Engineer: The target is a DUF4254 domain-containing protein from Nocardia, or possibly one domain of it: MTSTAFEQDSPLPTGMTILGAVLGWSEGEDLADPILAGAVELVEIARAEGLAGERLSAARAEQMRRIDTAVAEALPVPSIATPPHTETVAMSLARMASYAARLDDSHTATSLIMVWGPLFELAVALDGLLTDLAVGRRRVPLSIWWAGLGATAHTPEHP

The starting binder is an 86-residue minibinder: MEELKKKLLKADLDEQIKLFREFLKENGISESEVDIPELRQFPADLMKQYRKEHPEDKDPSEMQEKLVLFFRHIMQIAVLAKFFKN

Here is the predicted structure of the unmutated complex.
């Protein structure tokens, strides 16, 4: 009963399940979930970027798009009145993936604090966001609309 | 080693931490010298074993979250040990 109530039929994974995915714990049927599969791919992209010294921006953007599409498809269309969060799920996930990739090279206490601490804090925050999304308390920004406008919206800044 | 993994999958957090520290001591591994990739792999190996022993569990999210908490604590042990070594 308690386990079922804790994990009852949310259309989205928990932030802790996503943390497991970026740490490399997801296998098999877990990866049928495009959010978890995308998380794994984002870590691999971050690792490849670190090894090659090369930006893989197109690959990363594609995985982020797939993640945000999966989130949107899992949820009913939100009301415009629903308070928006500041960024999409994929944006938070990409940041988590970057920290997870850096853990491989974090051997001193200082480097571990600067990598693990933020990674765990992001996972906790993402868990709260995913819960709020699932119950309709928050929505993510309209990324499909802003993606087209995003190319122009990032140009002007208000002084 | 398989016996340890079975104990860890059944243990609560306090016992998990105790077993982890005993494992390090028995293998001559200082907490300050723990390899982070191996530390990261340890809960992954536990999750893999859980899936093998419980193929009927279609959604093992509860076990995965338990192992996240375990990982959080062993990571904290390793970080603190490395910090106070100097």

What is the site like?

Analyst: The binder's third and fourth helices meet a largely nonpolar target surface that includes M16, L23, W25, L112, I113, W116 and F120. The target's acidic E27, D30 and D104 lie alongside. Every structure and outcome here is a model's prediction, with nothing measured by experiment.

Engineer: Take R40A with R51T. Binder R40 hydrogen-bonds to the target backbone at V22, L23 and A100 and forms a salt bridge with target D104. Binder R51 pairs with target D30. Do the changes weaken or strengthen binding?

Analyst: They sharply weaken predicted binding, leaving no reliable pose. Both salt bridges are probably lost, but this variant cannot apportion the blame.

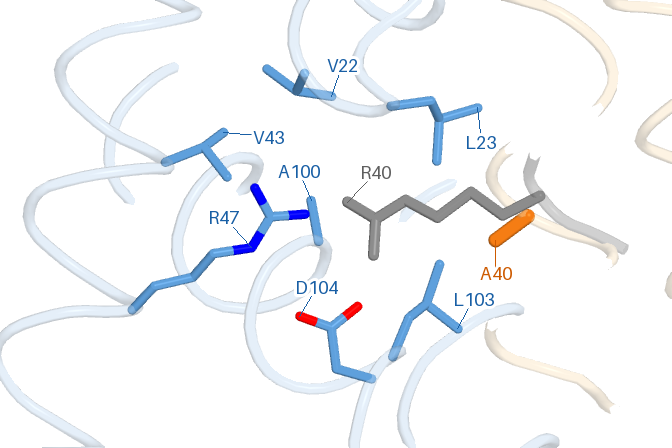
R40A overlaid on the starting pose near target V22, L23, A100 and D104, with the old side chain gray, the new one orange and target residues blue. Here and below, any dashes link polar atoms that lie close in one sampled model; the text follows the consensus of the predictions, so the two can differ.

Engineer: Is R51F alone, replacing the partner of target D30, favourable or unfavourable?

Analyst: Strongly unfavourable in the prediction, with no trustworthy placement. Phenylalanine cannot pair with a carboxylate, which suggests that this acidic edge needs the positive charge.

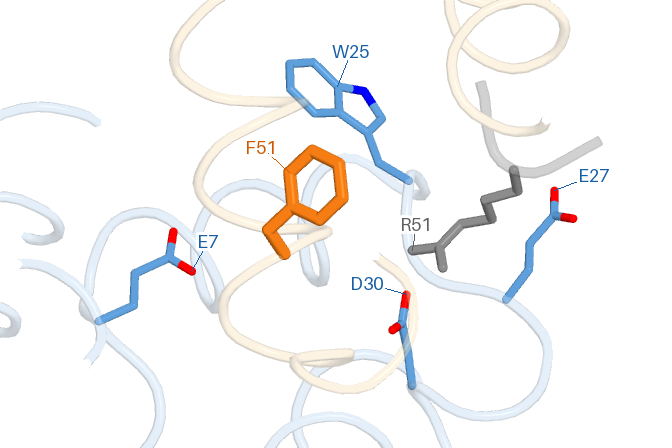
R51F overlaid on the starting pose near target W25, E27 and D30.

Engineer: Binder F71 rests against target L23, W25 and W116. Any binding benefit from F71Y?

Analyst: None. It's a predicted liability, and the pose becomes uncertain. The added hydroxyl may be awkward among nonpolar neighbours, though no contacts confirm that.

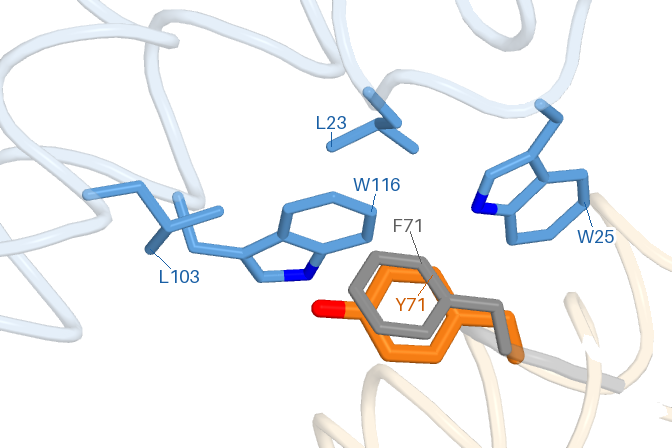
F71Y among target L23, W25, L103 and W116.

Engineer: Binder A44 touches target W25, and binder R51 holds target D30. Does A44R with R51Q weaken or strengthen binding?

Analyst: It greatly weakens modelled binding, and no dependable pose emerges. An arginine at 44 apparently cannot stand in for the one at 51, and its bulk may do harm of its own.

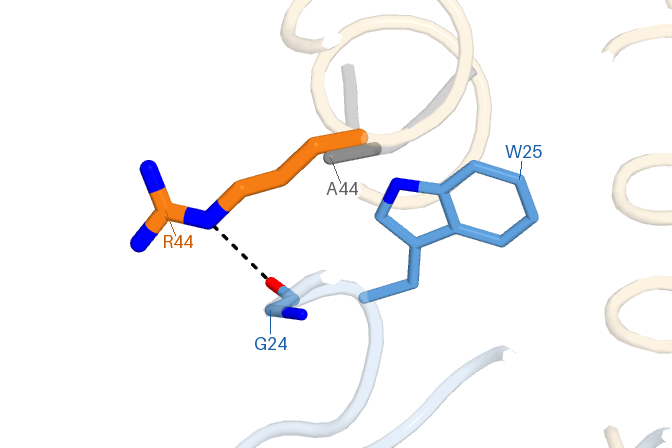
A44R beside target G24 and W25.

Engineer: Binder I36 contacts target L112, and binder M75 lies on target W116. Is I36F with M75T favourable?

Analyst: It is predicted to be unfavourable, without a settled pose. The ring might crowd L112, or the short threonine might leave W116 uncovered. The two effects can't be separated.

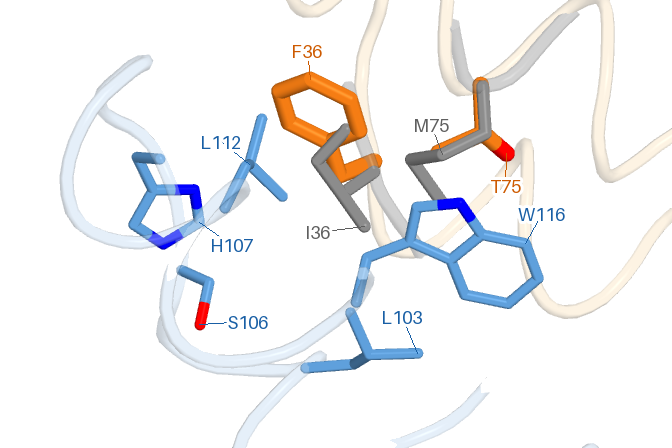
I36F and M75T overlaid on the starting pose near target L103, L112 and W116.

Engineer: Binder P43 sits against target W25. Any benefit from P43Q?

Analyst: None. The computed loss is large, and the binder finds no convincing position. A longer, polar side chain probably suits the tryptophan ring less well than a compact, nonpolar one.

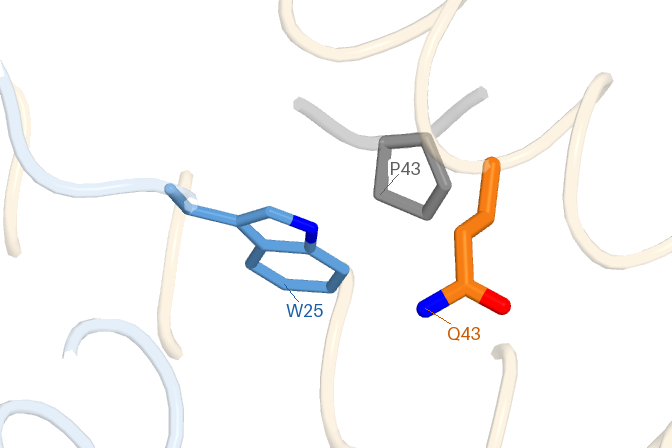
P43Q beside target W25.

Engineer: Does R40Y, replacing the arginine that bonds to the target backbone and D104, weaken or strengthen binding?

Analyst: It severely weakens predicted binding, with no reliable pose. Tyrosine keeps bulk, but presumably one neutral hydroxyl cannot replace a charged group that donates several hydrogen bonds.

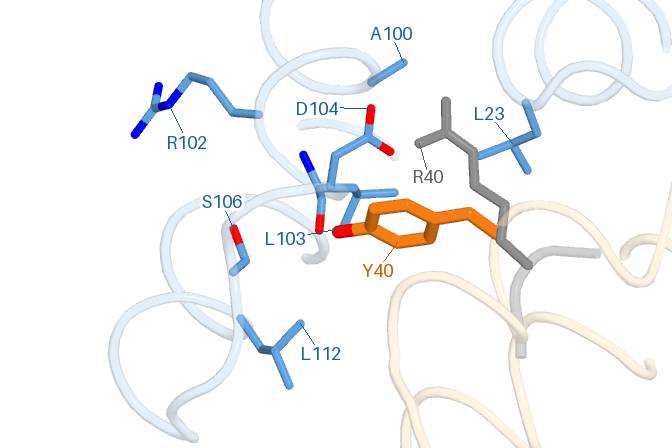
R40Y overlaid on the starting pose near target L23, A100 and D104.

Engineer: Binder E65 hydrogen-bonds to target T14 and touches target M16. How does E65L look?

Analyst: Very unfavourable in the model, and the placement is uncertain. Leucine could suit the methionine, but it cannot bond to T14, which is the likely cost.

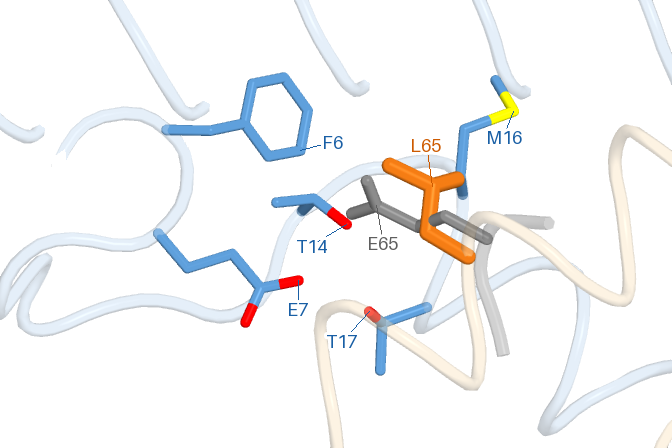
E65L overlaid on the starting pose near target T14, M16 and T17.

Engineer: Binder R72 lies against target W116 and F120, and binder V79 against target L112 and I113. Any benefit from R72E with V79I?

Analyst: Yes, a large predicted benefit, and this variant becomes the incumbent. Binder E72 keeps both aromatic contacts and adds a hydrogen bond to W116. Binder I79 meets the same partners as valine, perhaps filling the space better with its extra carbon. Neither change can take the credit alone.

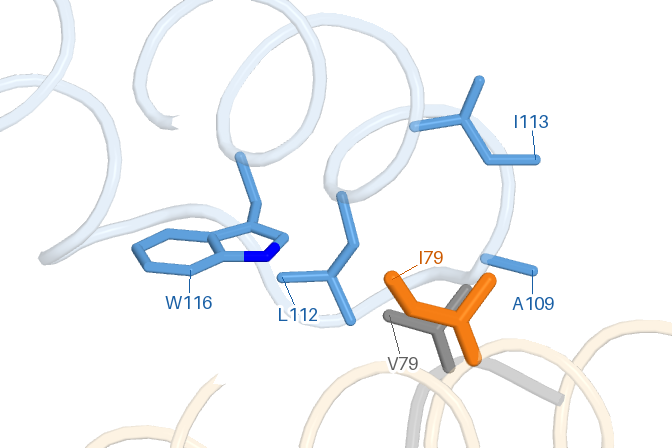
V79I beside target A109, L112, I113 and W116.

Engineer: Binder Q64 only grazes target T17, G20, W25 and S26. Does Q64M weaken or strengthen the incumbent's binding?

Analyst: It strengthens predicted binding and is carried forward. Methionine settles against G20 and W25, probably because a flexible, nonpolar chain fits the space beside glycine and the ring. Binder E65 gains packing with target T14. Binder E72 loses its hydrogen bond to target W116, so that bond seems dispensable.

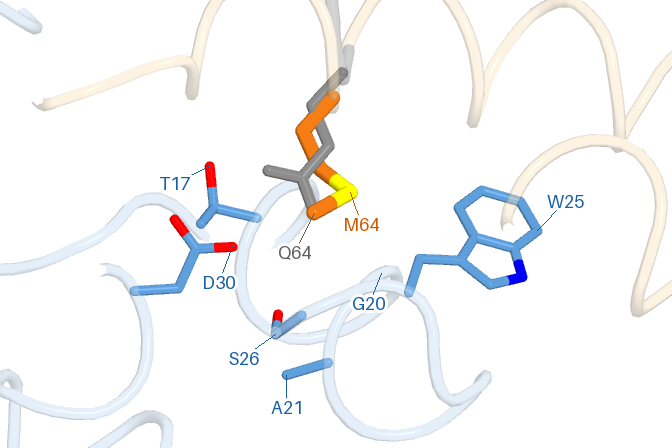
Q64M near target T17, G20, W25 and S26.

Engineer: Binder E72 still touches target W116 and F120. Is E72N favourable or unfavourable?

Analyst: Neither; it looks neutral in the prediction, so E72 stays. Asparagine keeps both contacts and hydrogen-bonds to W116. Elsewhere, binder P37 meets target H107, while binder R40 loses a bond to the backbone of target L23. Position 72 apparently doesn't need a negative charge.

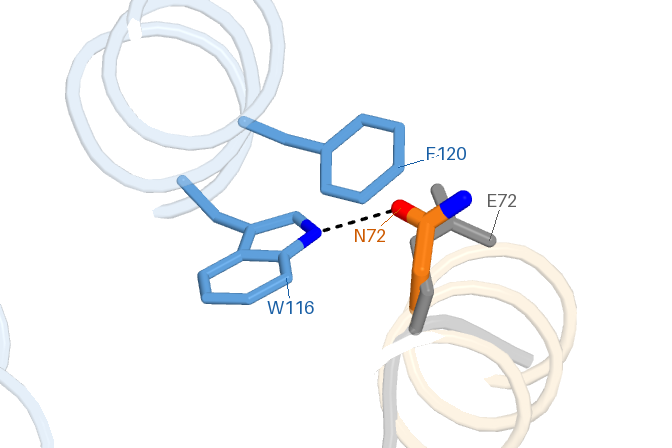
E72N beside target W116 and F120.

Engineer: In this incumbent, binder F71 still contacts target L23, W25 and W116. Any benefit from F71Y here?

Analyst: No predicted benefit, no harm, and F71 stays. Tyrosine keeps all three partners. Binder P37 gains contact with target H107, and binder V68 loses it with target M16. The same change hurt the starting design, so perhaps the improved interface absorbs a small cost. The contacts don't explain the difference.

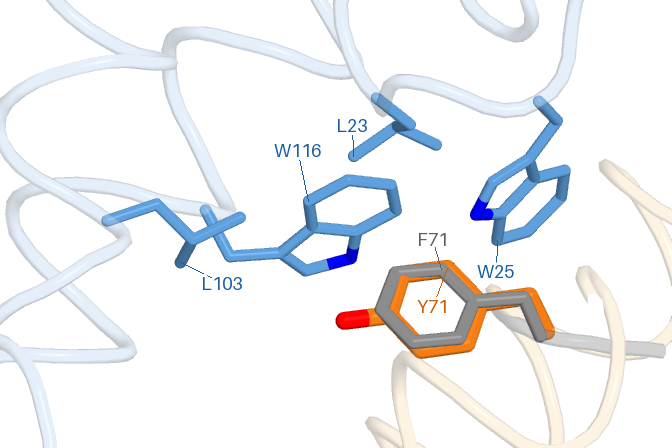
F71Y in the incumbent, among target L23, W25, L103 and W116.

Engineer: Binder V68 nestles among target M16, L19 and W25. Does V68Q weaken or strengthen binding?

Analyst: It greatly weakens computed binding. Glutamine still touches M16 and W25 and even hydrogen-bonds to the M16 backbone, but it leaves L19. Binder R51 and E65 lose hydrogen bonds to the target's W25 backbone and T14 respectively, and binder M64 comes off target G20. A longer, polar residue in this greasy hollow seems to unsettle its neighbours.

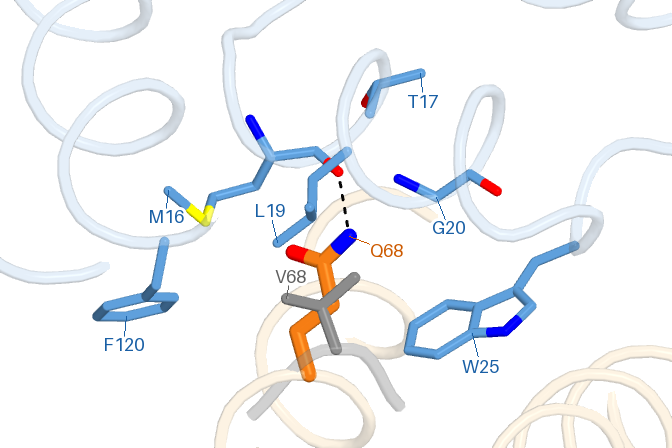
V68Q among target M16, L19, G20 and W25.

Engineer: Is P43V, replacing the proline against target W25, favourable or unfavourable?

Analyst: Favourable by prediction, and it makes a new incumbent. Valine keeps the W25 contact, though binder A44 loses its own. Unlike glutamine, valine is compact and nonpolar, and unlike proline, it has a backbone NH to offer the helix. That may help, but the contacts show no obvious gain.

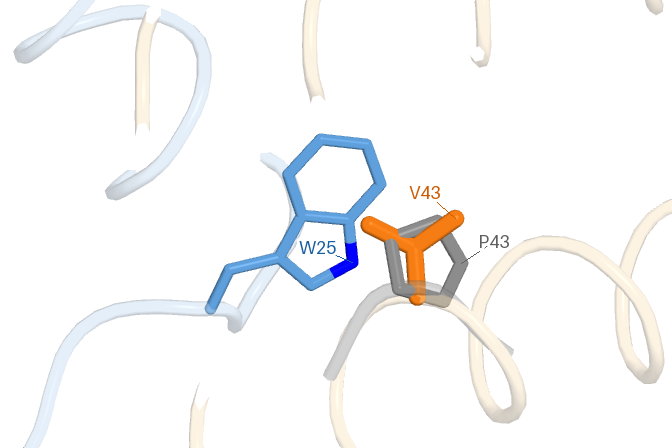
P43V beside target W25.

Engineer: Binder E31, in a loop, has no consistent target partner, and binder F83 touches target A109. Any benefit from E31D with F83I?

Analyst: None. It's a major predicted liability, with no dependable pose. Losing the ring over A109 is a plausible cause, but the loop change could also affect the binder's shape.

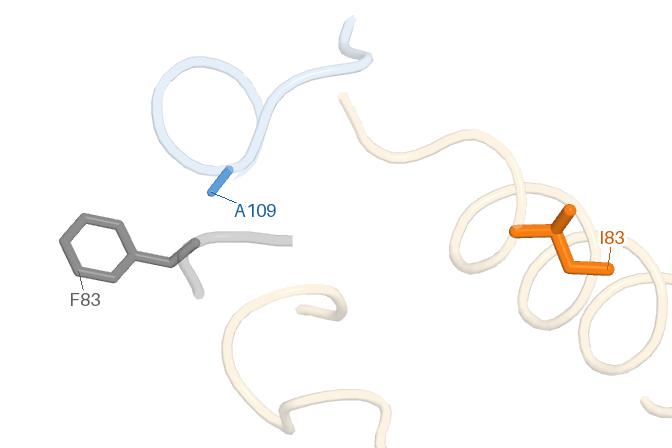
F83I overlaid on the incumbent's pose near target A109.

Engineer: Binder K82 lies along target A109 and L112. Does K82L weaken or strengthen binding?

Analyst: It sharply weakens predicted binding, and the pose is no longer credible. Nonpolar partners alone don't explain that. Perhaps lysine's slender chain packs while its charged tip stays in water, an arrangement leucine cannot copy.

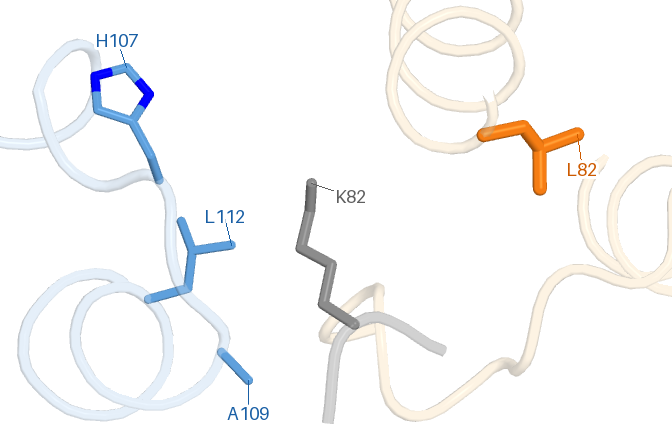
K82L overlaid on the incumbent's pose near target H107, A109 and L112.

Engineer: Binder L67 hardly reaches target W25, while binder I79 contacts target A109, L112 and I113. Is L67W with I79F favourable?

Analyst: It is modelled as unfavourable, so the incumbent stands. Binder W67 does pack against W25, but F79 loses L112. Binder P37 also loses contact with target D104, R51 its salt bridge to target E27, and E65 its packing with target T14. Either large ring could be shifting the binder.

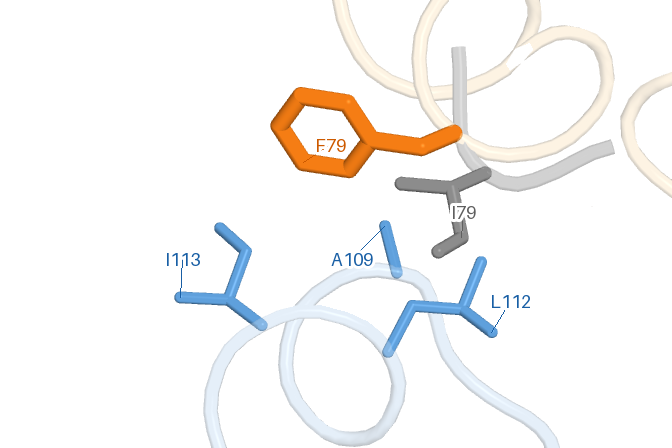
I79F beside target A109, L112 and I113.

Engineer: Which design is best overall?

Analyst: The one carrying P43V, Q64M, R72E and V79I. It is predicted to bind far better than the start, with a confidently modelled interface: MEELKKKLLKADLDEQIKLFREFLKENGISESEVDIPELRQFVADLMKQYRKEHPEDKDPSEMMEKLVLFFEHIMQIAILAKFFKN

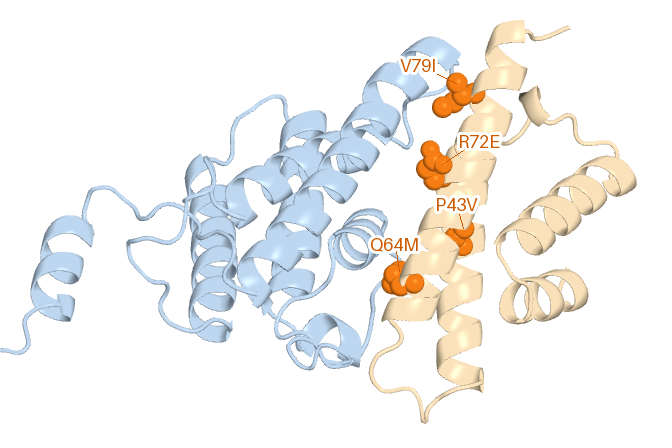
The final complex, with the target pale blue, the binder pale orange and the side chains that differ from the start as orange spheres.

Engineer: So what does this target want from a binder?

Analyst: The predictions favour nonpolar packing held between polar anchors. Binder R40 reaches the target's backbone and D104, binder R51 pairs with target E27 and D30, and binder E65 bonds to target T14. Every variant replacing one of these fares far worse.

Around target W25, they favour compact valines at binder 43 and 68, methionine at 64 and an aromatic ring at 71, where tyrosine offers no advantage over phenylalanine. Against target W116 and F120, glutamate and asparagine serve about equally at binder 72. Along target A109, L112 and I113, the best design uses I79 and K82. It also retains I36, M75 and F83, though the evidence for these and for I79 comes from paired changes.

The predictions argue against stripping the anchors, putting glutamine at binder 43 or 68, swapping K82 for leucine, or adding large rings at 67 and 79 together. A new hydrogen bond or contact is unlikely to pay if it displaces those around it.